# Shaping a nanobody against the FAD-binding domain of NqrF

How can a binder cover a surface of aromatic rings, charged side chains and exposed peptide groups without leaving polar atoms buried and unpaired? That problem is posed by the FAD-binding FR-type domain of Na(+)-translocating NADH-quinone reductase subunit F, from *Klebsiella pneumoniae* subsp. *pneumoniae*. All structures and binding outcomes here come from computation, not experiment.

Target: VKKWECEVISNDNKATFIKELKLRIPEGEVVPFRAGGYIQIECPPHKVAYADFDVPDEYRSDWDKFNLFRYVSEVKEPTLRAYSMANYPEEKGIIMLNVRIATPPPKVPDAPPGIMSSYIWSLKPGDKVTISGPFGEFFAK

Starting nanobody: QVQLVESGGGLVQPGGSLRLSCVASGFTFDSYDNLQVGWFRQAPGKEREGLSLILINSGGKTSYSDSVKGRFTISRDNAKNTVYLQMNSLKPEDTAVYYCVARIPRGTKLKTYWGQGTQVTVSS

A model of the two together, with the target as the first chain:
Amino acid sequence: VKKWECEVISNDNKATFIKELKLRIPEGEVVPFRAGGYIQIECPPHKVAYADFDVPDEYRSDWDKFNLFRYVSEVKEPTLRAYSMANYPEEKGIIMLNVRIATPPPKVPDAPPGIMSSYIWSLKPGDKVTISGPFGEFFAK
Amino acid sequence: QVQLVESGGGLVQPGGSLRLSCVASGFTFDSYDNLQVGWFRQAPGKEREGLSLILINSGGKTSYSDSVKGRFTISRDNAKNTVYLQMNSLKPEDTAVYYCVARIPRGTKLKTYWGQGTQVTVSS
């Protein structure tokens, strides 16, 4: 299993609750892409306040309506999670993820928010992210 | 228990259309920030063939095999916990058992679950 330290190129909203995270792979490296392939993302211990998320004005009304800015995600140990790659096969040197913010269910509003999605939503251009892989063979066989 | 139940199969003439549904239970699409759902098929005497994939909570991005691209469309309705496969311009070669497949995040891996399948027959 290979590991890469990738640089965040962009982390912009594609929809109200979805960010498109683009990561630059280190120069000279290749992460073979296949449709349905996935990687593992590492996150360190972190504390992320949803009030600090970069949510464009056009999407903020729904965030206010559901009181989503009240959440804080605090994670005290390093965590590793699988994430599907959303690249087209022709895209080289980049890993692209579409990440939905995983808020607590309406029936369990006091549940903690999703660990990795909260971490990813906090990332800014220039931040470093460690990934490993690739994994997955959805269309294999 | 995770279950995937396909429906909408049947007999159809060449050139016709069918829409398959896959209803998931034992989990909800909105509970996972990294979920893949898709379709495979298996014709008699052939290996299983992956057809289409949708990344449910990664923006709904879709992928298709060359054999069905342009004719089949995958979509989802998260409120109904359902994925669809719209199959147009059907050919006798599309005759197969069609399976819904979900790959659900379990920590560092995506664990694979299969439905029981629905028969599609394309014949005059």

Residues are numbered sequentially along each chain, without an antibody scheme. Each design modifies the best so far, the incumbent, and its changes are kept only if it takes that place.

## The three CDR loops

With L53V/N57D/G59M/L110Y in place, the target is predicted to be engaged far worse than by the starting nanobody. Originally, binder Leu53 rests on target Phe138 and binder Leu110 on target Tyr38 and Ala82, while the other two positions only graze the surface. No reliable pose emerges, and no single change can be blamed.

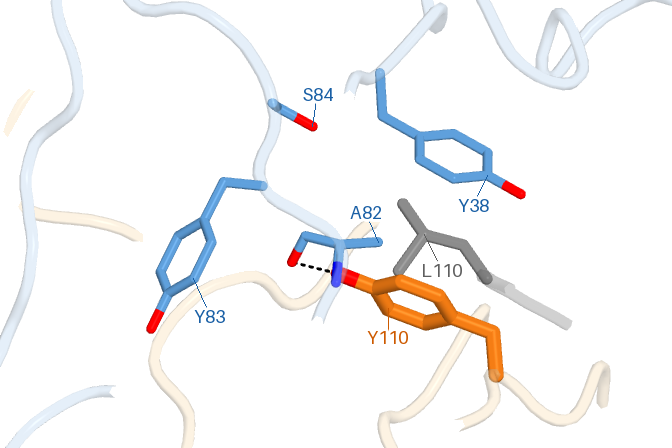
L110Y beside target Tyr38, Ala82, Tyr83 and Ser84, with the old side chain gray, the new one orange and target residues blue. Only one of the repeated predictions is pictured each time, with dashes for its possible hydrogen bonds; the text goes by what most predictions agree on, which may be fewer bonds.

When D33S is modeled in CDR1, the complex is stabilized, and this design becomes the incumbent. Binder Asp33 touches and hydrogen-bonds to target Tyr83. Serine instead settles against target Ile18, Asn98, Val99 and Arg100, bonding to the backbones of Asn98 and Arg100. A small hydroxyl probably costs less to bury here than a carboxylate.

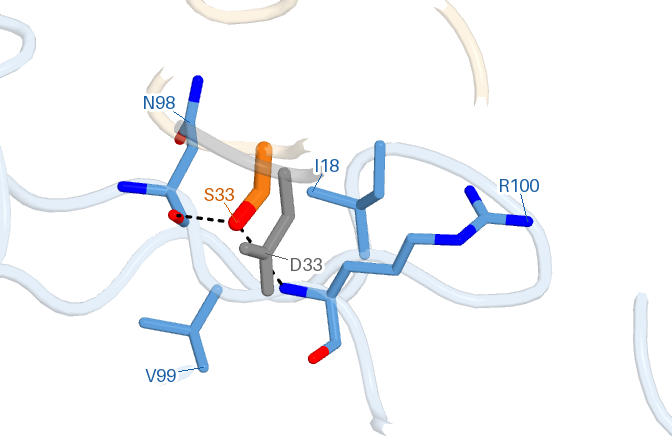
D33S near target Ile18, Asn98, Val99 and Arg100, with the old binder overlaid on the new pose.

Once L53V is made in CDR2, the binder is expected to grip far more loosely than the incumbent. Valine keeps leucine's contact with target Phe138 and adds target Ala35, Gly36 and Phe139, but binder Ser33 loses target Arg100. The shorter side chain may reseat the binder at CDR1's expense.

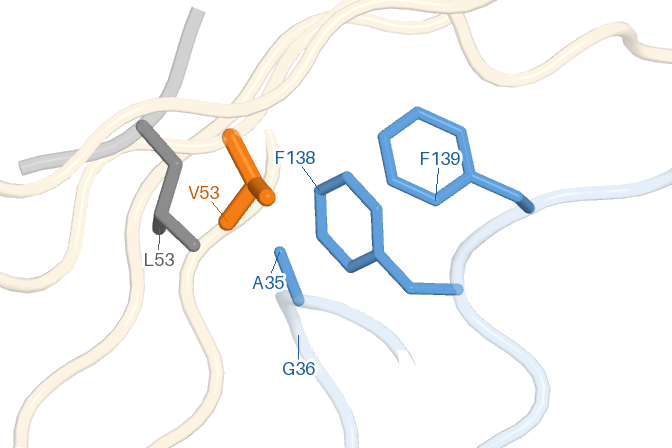
L53V beside target Ala35, Gly36, Phe138 and Phe139.

With S33E in place, predicted engagement is worse than the incumbent's. Glutamate still touches target Ile18 and Asn98 but loses both of serine's hydrogen bonds to the target backbone. Like aspartate, it seems too large or too charged for this spot.

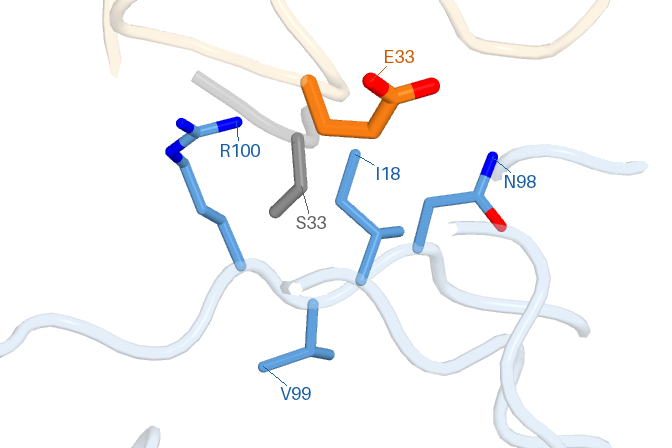
S33E beside target Ile18, Asn98, Val99 and Arg100.

## The CDR2 and CDR3 flanks

When K61L/P105R/T108E/L110W is modeled, the complex is greatly destabilized. In the incumbent, binder Lys61 forms a salt bridge with target Glu91, binder Pro105 skims target Ala82, and binder Thr108 and Leu110 lie against target Leu80 and Tyr38. Leucine cannot keep that bridge, but without a dependable pose the cause stays open.

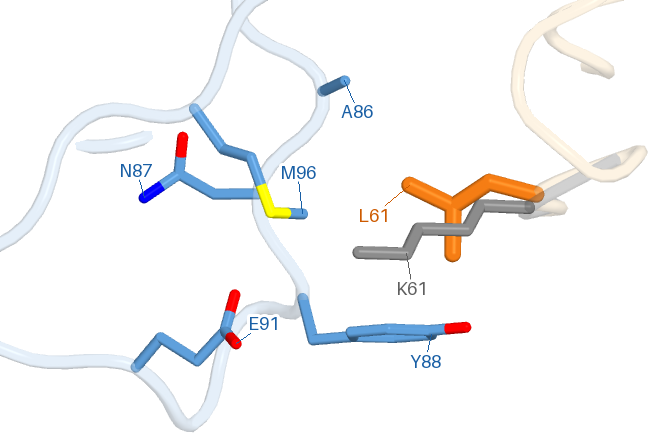
K61L among target Ala86, Asn87, Tyr88, Glu91 and Met96.

Once N57P/K109L is made, the binder is predicted to grip more tightly, and both changes carry forward. Two glancing contacts become closer ones: binder Pro57 meets target Ile18 and Asn98, and binder Leu109 meets target Tyr38. Extra nonpolar burial plausibly helps, though the two contributions cannot be separated.

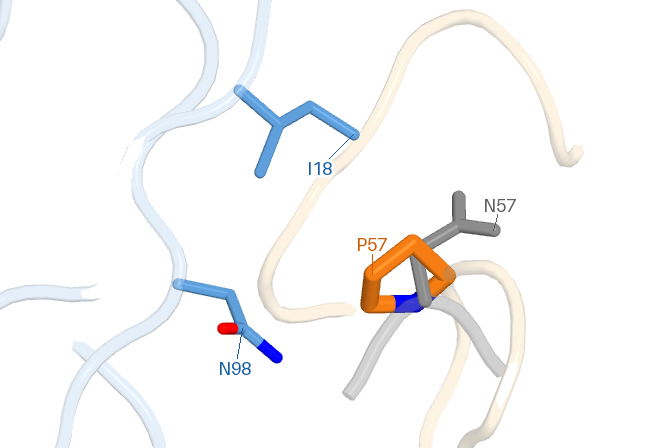
N57P beside target Ile18 and Asn98.

With D30E/I56L/G60D/K61V in place, modeled engagement improves, giving a new incumbent. Where glycine has no steady partner, binder Asp60 makes a salt bridge to target Lys14 and a backbone hydrogen bond to target Tyr88. The backbone of binder Thr62 now bonds to that tyrosine too. Binder Val61 retains lysine's contacts with target Ala86 and Tyr88, binder Glu30 preserves a backbone bond to target Arg100, and binder position 56 still lacks a consistent contact. The new charge pair is a plausible, but unisolated, cause.

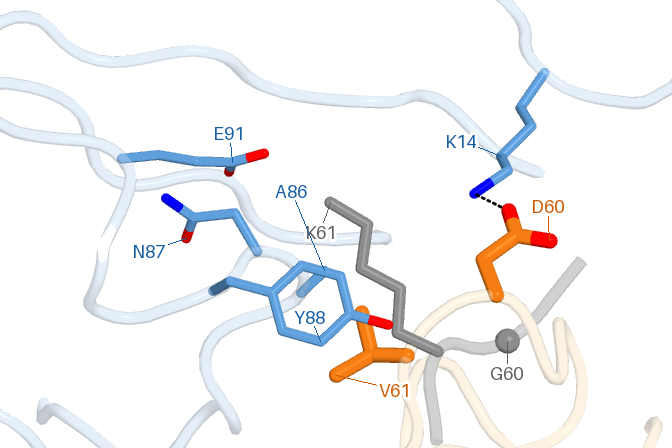
K61V and G60D among target Lys14, Ala86, Asn87, Tyr88 and Glu91.

When the double reversion S33D/D60G is modeled, the complex is strongly destabilized. Binder Gly60 cannot pair with target Lys14, and binder Asp33 gives up target Val99 and Arg100, holding only Tyr83. Either loss could matter.

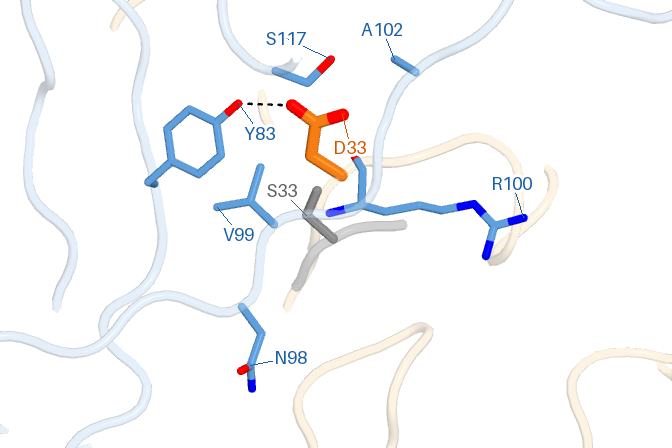
S33D amid target residues including Tyr83, Asn98, Val99 and Arg100.

Once L109W/L110Y is made, the expected grip is far looser than the incumbent's. Beforehand, binder Leu110 sits against target Tyr38, which binder Leu109 by now only brushes. Two large rings may crowd this flank, but the model offers no trustworthy placement to confirm it.

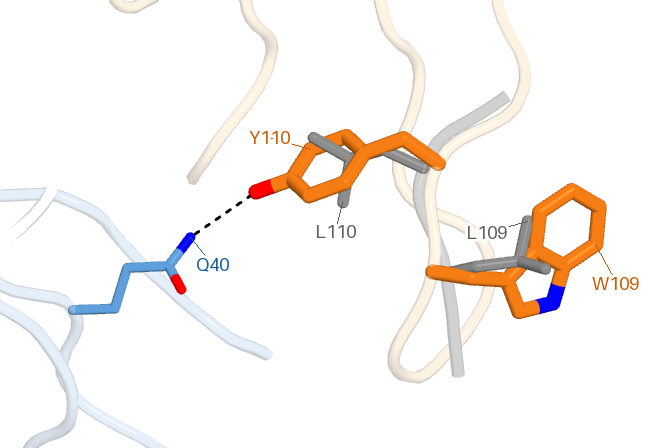
L109W and L110Y with target Gln40, the old binder overlaid on the new pose.

## Around target Gly36, Tyr38 and Ser84

With Q36G in place, the target is predicted to be engaged far worse than by the incumbent. Binder Gln36 hydrogen-bonds to both target Ser84 and the backbone of target Gly36. Glycine loses these links and merely skims target Phe138, while binder Arg103 also loses its bond to target Gly36. Glutamine appears to organize a small polar network.

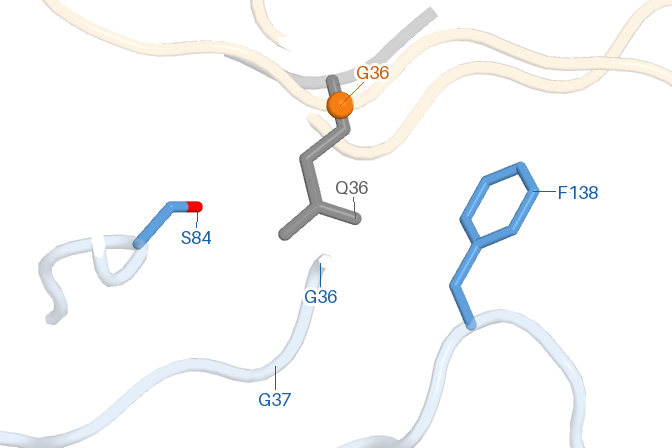
Q36G beside target Gly36, Gly37, Ser84 and Phe138.

When L110F is modeled, the complex is destabilized. Leucine touches only target Tyr38, whereas phenylalanine also reaches target Ala82, Tyr83 and Ser84. Meanwhile binder Asn34 loses its packing against that serine and its bond to the serine's backbone. The ring may gain its contacts by intruding on a more useful neighbor.

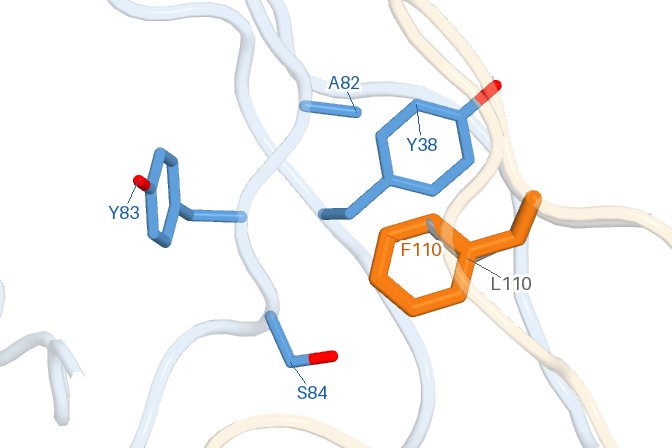
L110F beside target Tyr38, Ala82, Tyr83 and Ser84.

## CDR1 and CDR3 along the target's strands

Once E30D/S33D/Q36M/L109K is made, the binder is expected to hold far more loosely than the incumbent. The changes remove the hydroxyl of binder Ser33 and the amide of binder Gln36, both residues that bond to target backbone. That suggests a cause, but no credible pose is available to check it.

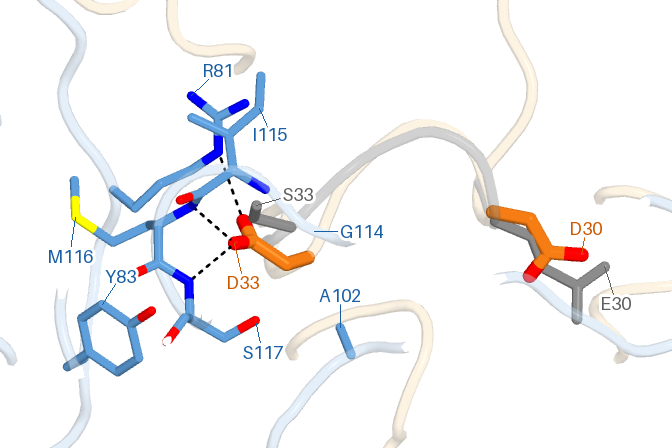
S33D and E30D with target residues including Arg81, Tyr83 and Ser117, the old binder overlaid on the new pose.

With N34M/L110M in place, computed engagement falls far below the incumbent's. Binder Met34 touches target Ser84, Ala86 and Asn98 but lacks asparagine's hydrogen bonds to the serine. Binder Met110 keeps target Tyr38 and adds target Ala82. Nonpolar contact seems a poor exchange for the amide, although either change may contribute.

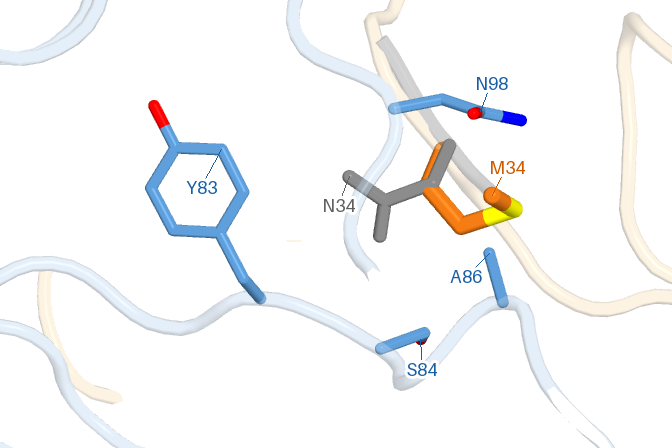
N34M beside target Tyr83, Ser84, Ala86 and Asn98.

When S33D is modeled alone, the complex is greatly destabilized. Aspartate this time keeps serine's contacts with target Val99 and Arg100, yet binder Glu30, Asn34 and Thr62 each lose a hydrogen bond. Accommodating the carboxylate apparently disturbs the wider interface, even with a target arginine nearby.

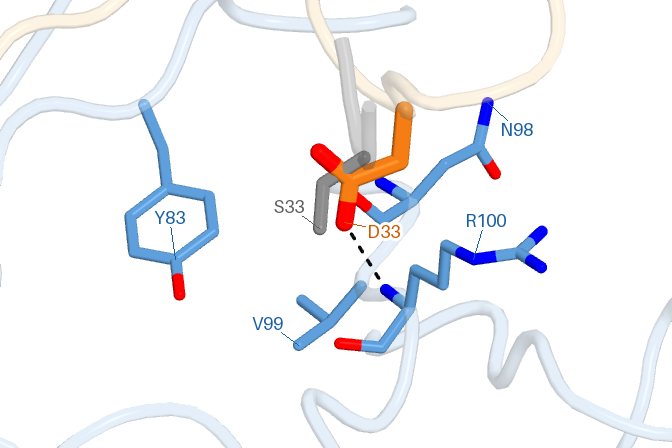
S33D beside target Tyr83, Asn98, Val99 and Arg100.

Once E30D/T108S is made, the predicted grip is far looser than the incumbent's. Binder Asp30 and Ser108 retain their backbone bonds to target Arg100 and Gln40, respectively, and the serine still meets target Leu80. The contacts do not explain this loss.

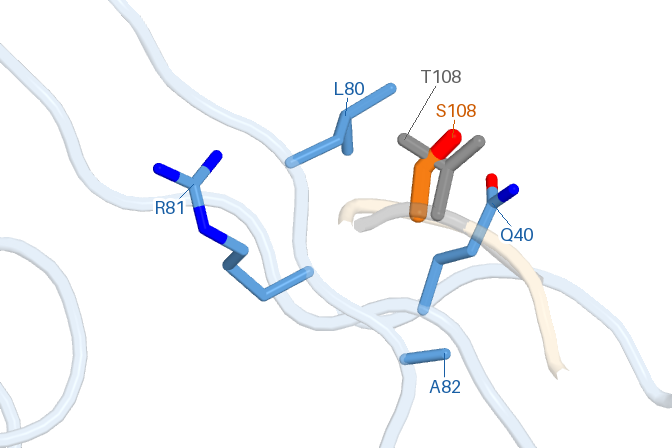
T108S beside target Gln40, Leu80, Arg81 and Ala82.

With Q36A in place, the modeled target is engaged far worse than by the incumbent. Alanine touches target Phe138 but makes neither of glutamine's bonds to target Gly36 and Ser84. Since glycine fares similarly, the missing amide and its reach are a likelier explanation than backbone flexibility.

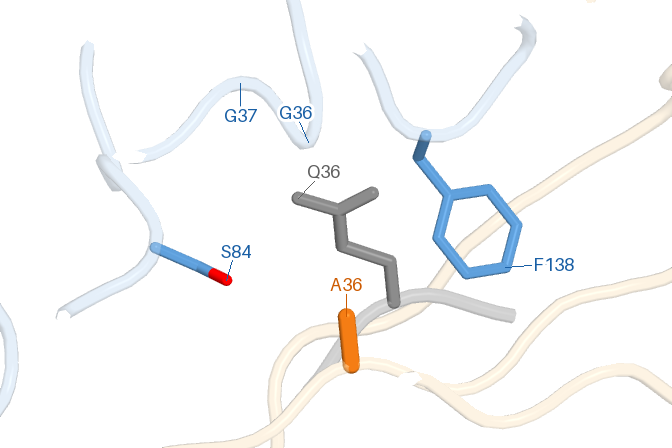
Q36A beside target Gly36, Gly37, Ser84 and Phe138.

## The whole interface

The best design carries D30E/D33S/I56L/N57P/G60D/K61V/K109L. It is predicted to bind far better than the starting nanobody, with a confidently modeled interface.

Final sequence: QVQLVESGGGLVQPGGSLRLSCVASGFTFESYSNLQVGWFRQAPGKEREGLSLILLPSGDVTSYSDSVKGRFTISRDNAKNTVYLQMNSLKPEDTAVYYCVARIPRGTLLKTYWGQGTQVTVSS

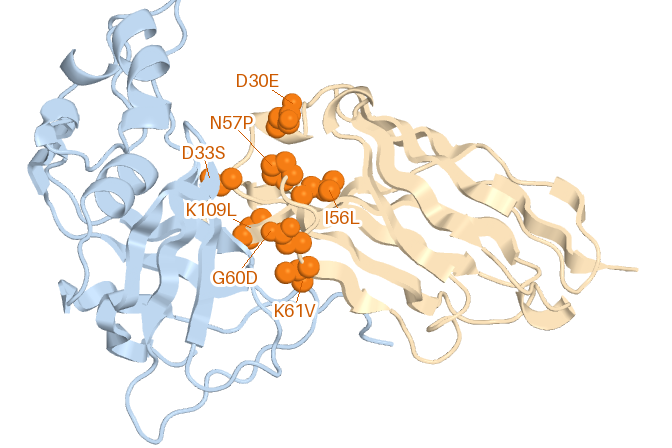
The final complex, with the target pale blue, the binder pale orange and side chains that differ from the start as orange spheres.

The predictions favor neutral hydrogen-bonding side chains at the heart of CDR1. Single changes support binder Ser33 over either acid, and binder Gln36 over glycine or alanine. Binder Asn34, facing target Ser84, has less direct support.

Beside this polar center, binder Phe40, Leu53, Val101 and Arg103 surround target Phe138, with leucine strongly preferred to valine at 53. Against target Tyr38, binder position 110 favors leucine over phenylalanine. Grouped changes also suggest keeping the binder's nonpolar Pro57, Val61 and Leu109, its Glu30 and Thr108, and its acidic Asp60 opposite target Lys14.

The models disfavor an acid at binder position 33, shortening at 36 or 53, and aromatic bulk at 110. Touching more of this target brings no predicted benefit in the designs where it costs CDR1 its hold on target Ser84 or Arg100.